User: The target is a DUF3299 domain-containing protein from Verrucomicrobiota.

Target sequence: MNTHLTFRKIALLLALGFQVAVMNGQAPAPVDLTPKKIVVDGKEMFQLGFDKLSSFTYTLVDAGTGATPEEIEAHLKKDPVPAWVHLYDNQRVMLTGYMMPLQIENGRSKKFVMMRDVNTCCYGAVPNMNDYLVVTMAGEGIEVVQDVPVDLVGVFHIDHRYEGGYVVSLFAMTGEKFLGPRK

Starting nanobody, numbered sequentially along the chain: QVQLQESGGGLVQAGGSLRLSCATSTHTLSSYSMAWFRQAPGKEREFVAVLNGGDGSTDYANSVKNRFTISRDNAKNTVYLQMNSLKPEDTAVYYCAATNSRLRGYPRFIYDNWGQGTQVTVSS

A model of the two together, with the target as the first chain:
């Protein structure tokens, strides 16, 4: 029974698996882009993370890739940020990520980067524009927490900007409340 | 923290050349992204040139491309900006900046170490 049934199951699976493998059998599972909501301090807001924000390929078009000013303008007009991201634009979110301070004063940071992961700096390639965002705290700076994911509440912005012909920003956030490290 | 000190600014006629120097306090200069920014009166500080940490690649603002060259001398812990074919529009205070961030080196917000600046004035 096991050998005969296993053999016939393998042969059938190879036939069906050929169709699946040709389509996308070796690809990672697609990211679930369904908006998720959570409650923080009695207020409903979106939950947003780099599982979604990093799920698309951002096409870099700037002076570093040899683009002319006209090509940059055309790129911006087409809007390289996917439509689903626009749901979160100017919306309050809880964002999870790794904190990289841009300035520290008395152990606190008012301006920092939230990143997809902590391990890209020293051994990997430069992060893609959609693998991080810049946070400016609306109020007081927060304690610097490194090497563990943290949760931050604030207003998410699509902030696609160029300086000197180079892309300098894709996403930003106005930070409102630091929830600390994830347990 | 890296200490930075610019020098080499001055008055020059249009079409002239000038070389700025940025002395640094670090012996690991090659691991930093080093950049020049400039600020004209009443304007925001703007990107000029970067020498990217890691791979040592260079990038320039469109307004200065093919006229300015950023370089470094690791033995002297010094970064340079060679400015050729100067125009009155290049008149500004020039700032050296450094970051050990692995983000792309163009945005001024990634730089946490700045010099005091050196004035460049280009007369017509």
């Amino acid at each position: 029974m096991n050998t005969h049934l296993t053999f016939r199951k393998i042969a059938l699976l190879l036939a069906l698996g050929f169709q699946v493998a040709v389509m996308n059998g070796q690809a990672p599972a697609p990211v679930d882009l369904t908006p998720k909501k959570i409650v923080v301090d009695g207020k409903e807001m979106f939950q947003l993370g780099f599982d979604k924000l990093s799920s698309f390929t951002y096409t870099l078009v700037d002076a570093g890739t040899g683009a002319t000013p006209e090509e940059i303008e055309a790129h911006l007009k087409k809007d390289p940020v996917p439509a689903w991201v626009h749901l979160y634009d100017n919306q309050r979110v809880m964002l999870t990520g790794y904190m990289m301070p841009l300035q520290i004063e008395n152990g606190r940071s008012k301006k920092f980067v939230m990143m997809r992961d902590v391990n890209t700096c020293c051994y990997g390639a430069v992060p893609n524009m959609n693998d991080y965002l810049v946070v400016t705290m609306a109020g007081e700076g927060i304690e610097v927490v490194q090497d563990v994911p943290v949760d931050l509440v604030g207003v998410f912005h699509i902030d696609h900007r160029y300086e000197g012909g180079y892309v300098v920003s894709l996403f930003a956030m106005t930070g409102e409340k630091f929830l600390g490290p994830r347990k | 923290q890296v200490q930075l000190q610019e020098s080499g600014g001055g008055l020059v006629q249009a079409g002239g050349s000038l070389r700025l120097s940025c002395a640094t306090s670090t012996h690991t200069l090659s691991s930093y992204s080093m950049a020049w920014f400039r600020q004209a009166p009443g304007k925001e500080r703007e990107f000029v040139a970067v020498l990217n940490g890691g791979d040592g690649s260079t990038d320039y603002a469109n307004s200065v491309k093919n006229r300015f060259t950023i370089s470094r001398d690791n033995a002297k812990n010094t970064v340079y900006l060679q400015m050729n074919s100067l125009k009155p529009e290049d008149t500004a205070v020039y700032y050296c900046a450094a970051t050990n961030s692995r983000l792309r080196g163009y945005p001024r917000f990634i730089y946490d170490n700045w010099g005091q600046g050196t004035q460049v004035t280009v007369s017509s």

Advisor: All structures and binding outcomes here are computed, not measured.

User: The binder's F109, in CDR3, rests against target L102, K111 and V134. Is F109L likely to make the binder stickier?

Advisor: No, likely less sticky. The variant has no reliable pose, so contacts can't explain the loss. Leucine may be too small for this largely hydrophobic patch.

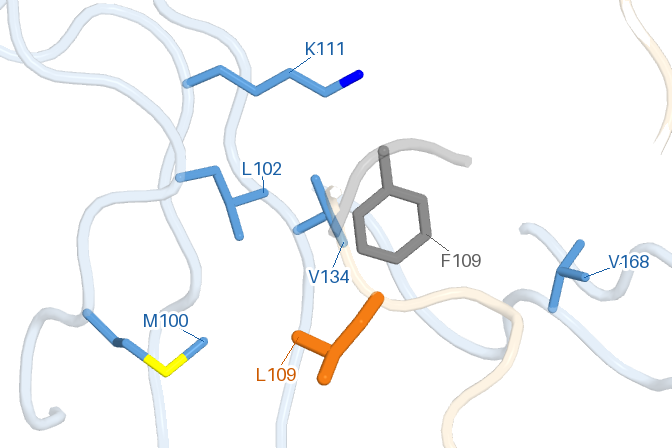
F109L, with the old side chain gray, the new one orange, and target residues including L102, K111 and V134 blue. Here and below, any dashes link polar atoms that lie close in one sampled model; only those that persist from model to model count as bonds in the text.

User: P107, also in CDR3, touches target V168. Is P107Q an upgrade?

Advisor: Yes, a predicted upgrade, and the new baseline. Glutamine still touches V168, while binder N62 loses a backbone hydrogen bond to target G164. These contacts leave the gain unexplained.

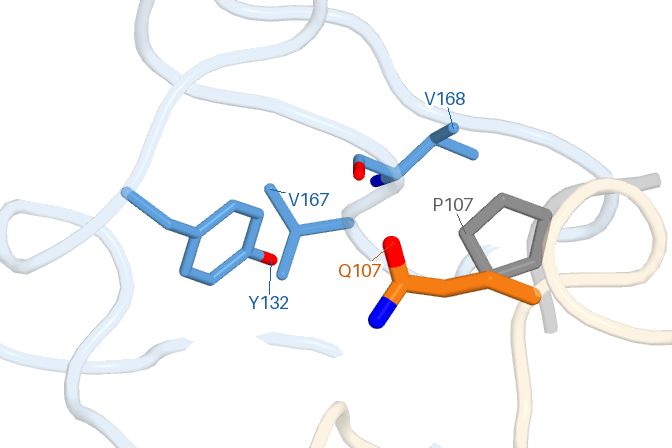
P107Q with target Y132, V167 and V168.

User: CDR3's L103 lies against target V113, P127 and Y132. Does L103Q sacrifice binding strength?

Advisor: Yes, predicted strength is sacrificed. Glutamine only grazes target V126, the pose shifts, and binder F109 leaves target L102 and V134 for M100. A polar amide probably suits leucine's greasy site poorly.

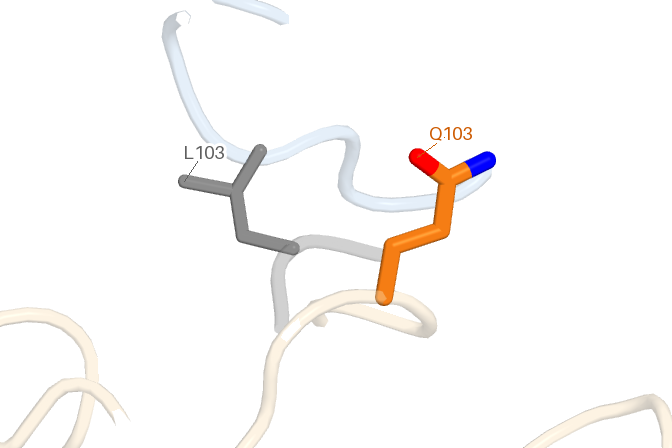
Close-up of L103Q.

User: What happens to binding if that same leucine is mutated in an L103P variant?

Advisor: It likely goes down sharply, and no dependable pose emerges. Proline has less reach and restricts the backbone, either of which could hurt.

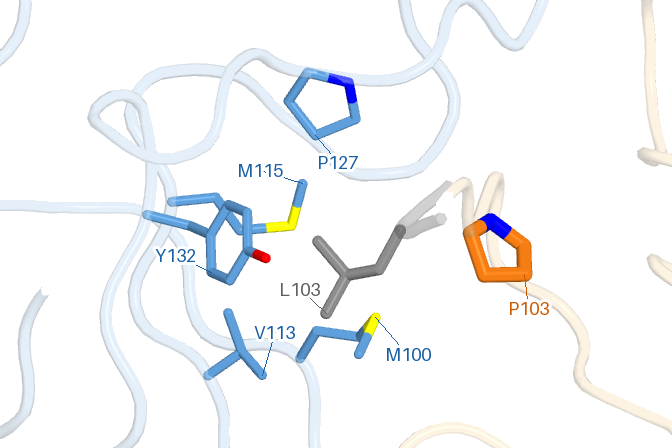
L103P with target M100, V113, P127 and Y132.

User: R104 in CDR3 forms a salt bridge with target D62 and touches L60 and V126. If the baseline acquires R104Y, which way would binding move?

Advisor: Steeply downward, most likely. The variant's placement is uncertain, but tyrosine lacks the positive charge that pairs with D62, a plausible cause.

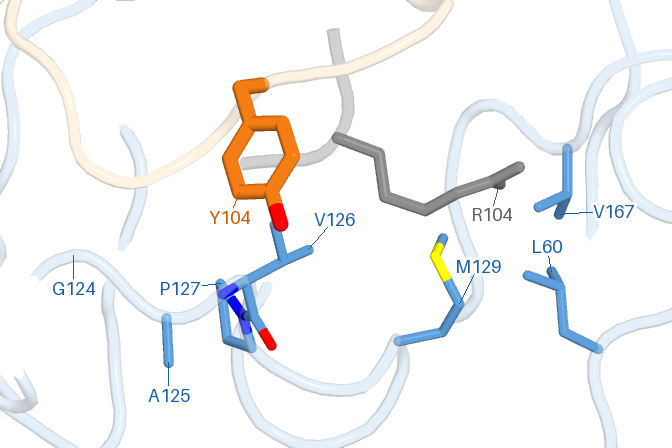
R104Y with target L60, V126, P127 and V167.

User: CDR3's Y106 contacts target G64 and Y166. Is Y106R likely to make the binder stickier?

Advisor: No, likely far less sticky, with no trustworthy pose. A long, charged side chain may be a poor partner for this spot beside Y166.

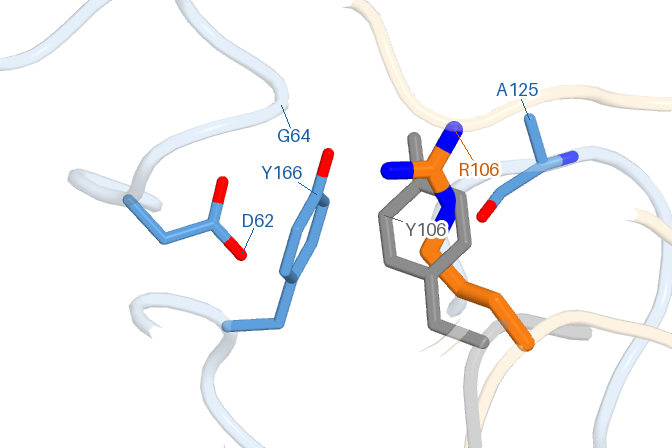
Y106R with target D62, G64 and Y166.

User: Back at L103, which sits on target V113, P127 and Y132, is L103F an upgrade?

Advisor: Yes, a predicted upgrade that becomes the baseline. Phenylalanine keeps P127 and Y132 and reaches M100 and C121, so the larger ring probably fills this hydrophobic site better. Elsewhere, binder N62 regains its bond to target G164, binder Q107 hydrogen-bonds to the target's V168 backbone, and binder R102 meets target Y123.

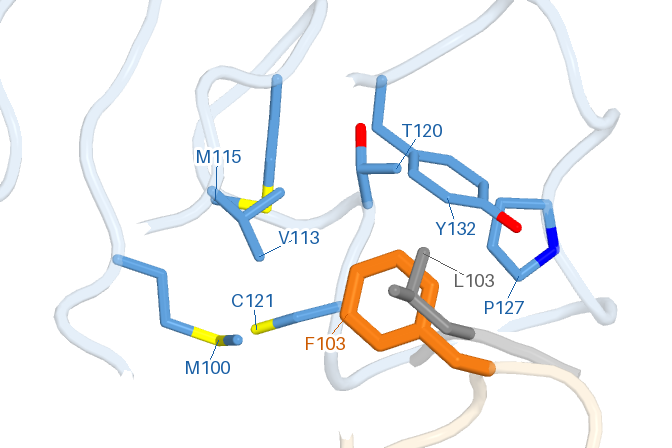
L103F with target M100, C121, P127 and Y132.

User: That CDR3 residue, R102, touches target C121, C122 and Y123, with a backbone-to-backbone hydrogen bond to C121. Does R102Q sacrifice binding strength?

Advisor: No, predicted strength is about preserved, and the baseline keeps arginine. Glutamine loses Y123 but retains both cysteines and the bond, suggesting that the charge matters little here.

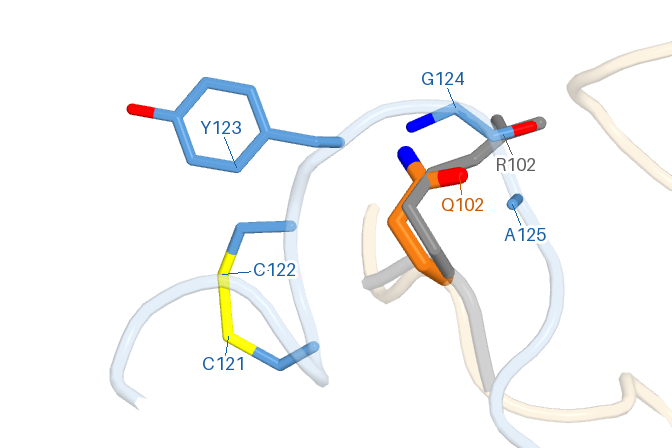
R102Q with target C121, C122 and Y123.

User: Next door, binder S101 just brushes target C121. What happens to binding in the S101R variant?

Advisor: It likely goes up, and this becomes the baseline. Arginine lies along target M100 and hydrogen-bonds to the P101 backbone, which serine seems too short to reach. Binder E44 also ends its unfavorable approach to target E163, though binder R102 loses its C121 bond and Y123 contact.

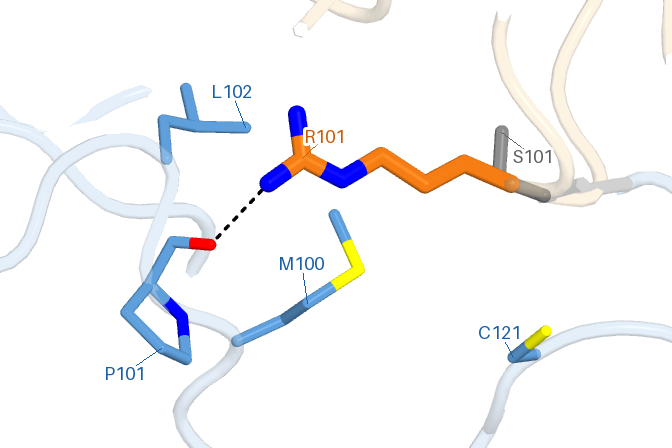
S101R with target M100, P101 and L102.

User: F109 now touches target L102, V113, Y132 and V134. If this baseline acquires F109L, which way would binding move?

Advisor: Downward, most likely. Leucine holds L102 and V134 but loses V113 and Y132. It fares worse in both backgrounds, suggesting the patch needs the ring's breadth.

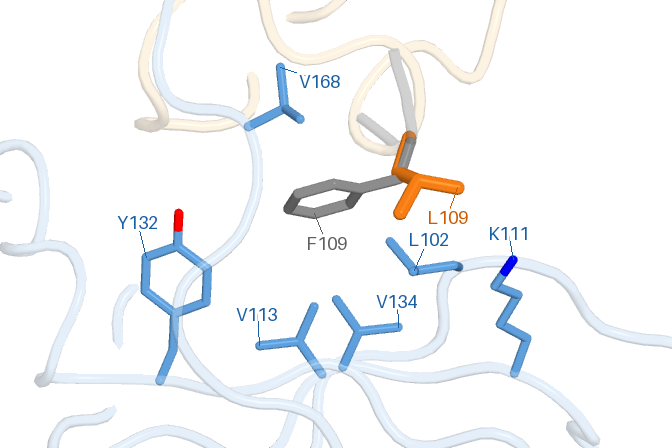
F109L with target L102, V113, Y132 and V134.

User: CDR3's N100 sits against target C121 and C122, with a backbone-to-backbone hydrogen bond to C122. Is N100R likely to make the binder stickier?

Advisor: No, likely unchanged, so asparagine stays. Arginine touches both cysteines without that bond, and apparently finds no new use for its length or charge.

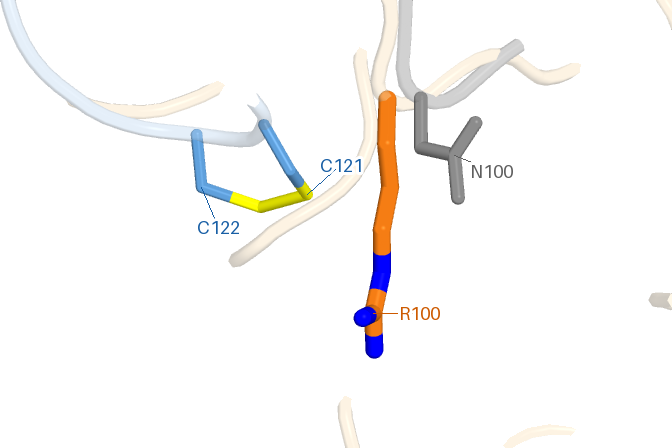
N100R with target C121 and C122.

User: Binder F103 covers target M100, P127 and Y132. Is F103V an upgrade?

Advisor: No, a large predicted downgrade, without a credible pose. Valine is hydrophobic but probably too short to span the site.

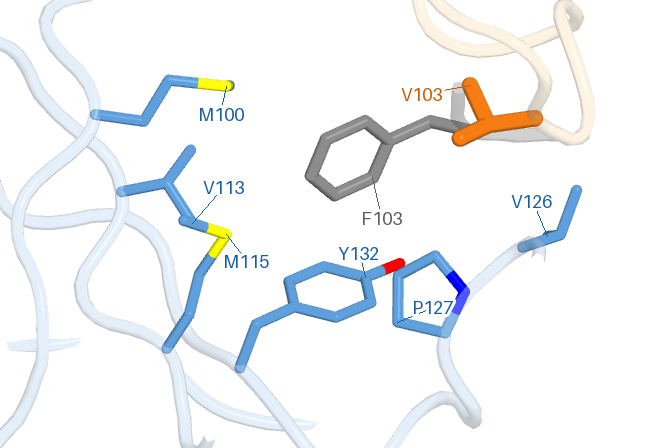
F103V with target M100, P127 and Y132.

User: Does F103L, putting leucine back in place of that ring, sacrifice binding strength?

Advisor: Yes, much of the predicted strength is sacrificed. Leucine keeps target P127 and Y132 but loses M100, again suggesting that size matters alongside hydrophobicity.

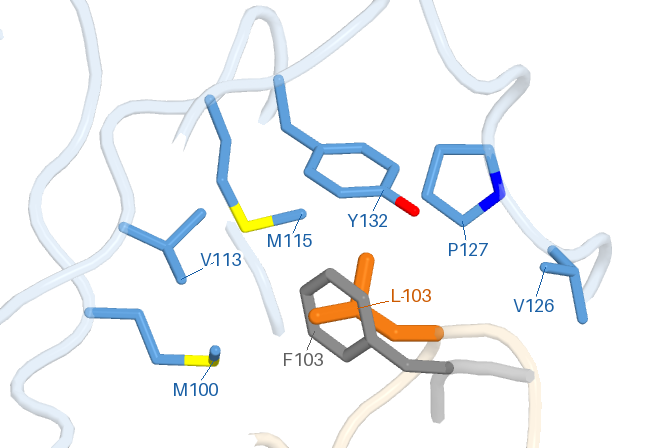
F103L with target M100, P127 and Y132.

User: D59, in CDR2, leans on target Y166. What happens to binding in the D59E variant?

Advisor: It likely stays put, and the baseline keeps aspartate. Glutamate carries the same charge and also touches Y166, so the extra carbon seems to change little.

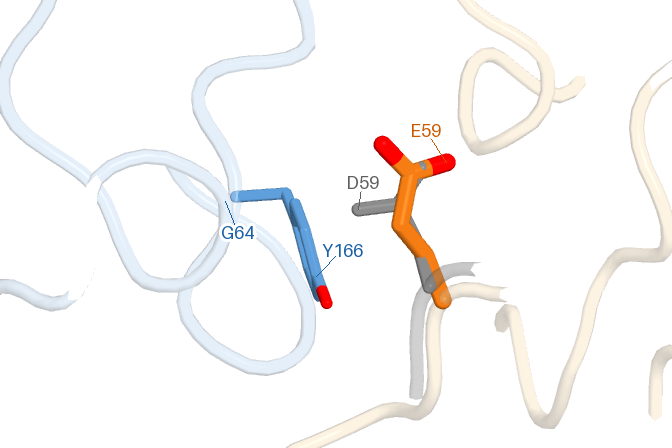
D59E with target G64 and Y166.

User: Binder Y106 now hydrogen-bonds to target D62 and contacts Y166. If the baseline acquires Y106V, which way would binding move?

Advisor: Upward, most likely, and the mutation is kept. Valine still touches Y166 but gives up D62. Binder R104 regains its salt bridge to D62 and trades target V126 and P127 for a hydrogen bond to the V167 backbone, while binder D59 hydrogen-bonds to Y166. A compact side chain may make room for these partnerships, which would also fit bulky arginine's poor showing at 106.

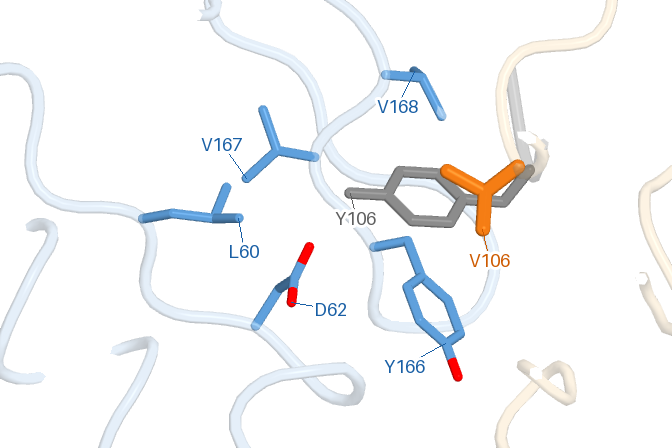
Y106V with target L60, D62, Y166 and V167.

User: Which design comes out best overall?

Advisor: S101R+L103F+Y106V+P107Q, which is predicted to bind far better than the start, with a confidently modelled interface.

Final sequence: QVQLQESGGGLVQAGGSLRLSCATSTHTLSSYSMAWFRQAPGKEREFVAVLNGGDGSTDYANSVKNRFTISRDNAKNTVYLQMNSLKPEDTAVYYCAATNRRFRGVQRFIYDNWGQGTQVTVSS

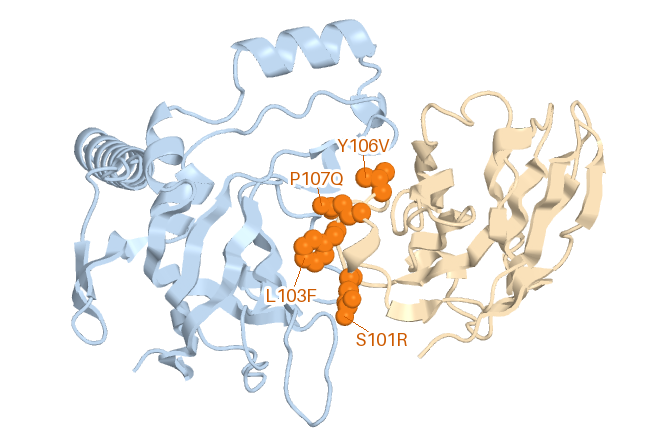
The final complex, with the target pale blue, the binder pale orange and the mutated side chains as orange spheres.

User: What does this target want from a binder?

Advisor: The predictions favor a CDR3 with two large hydrophobic rings: F103 on target M100, V113, P127 and Y132, and F109 on target L102, V113 and V134. They also favor arginine at 101 to reach the target's P101 backbone, arginine at 104 to pair with D62, and compact valine at 106 beside Y166. Glutamine is preferred over proline at 107, and in the final model it hydrogen-bonds to target Y132 and the V168 backbone.

Binder F47, D59 and Y60 surround target Y166, N62 bonds to target G164, and R108 pairs with target E163. Of these, only D59 is varied here, so the others' importance is untested. Positions 59, 100 and 102 each tolerate the one alternative tried.

The predictions argue against smaller or polar residues at 103, leucine at 109, tyrosine at 104 and arginine at 106.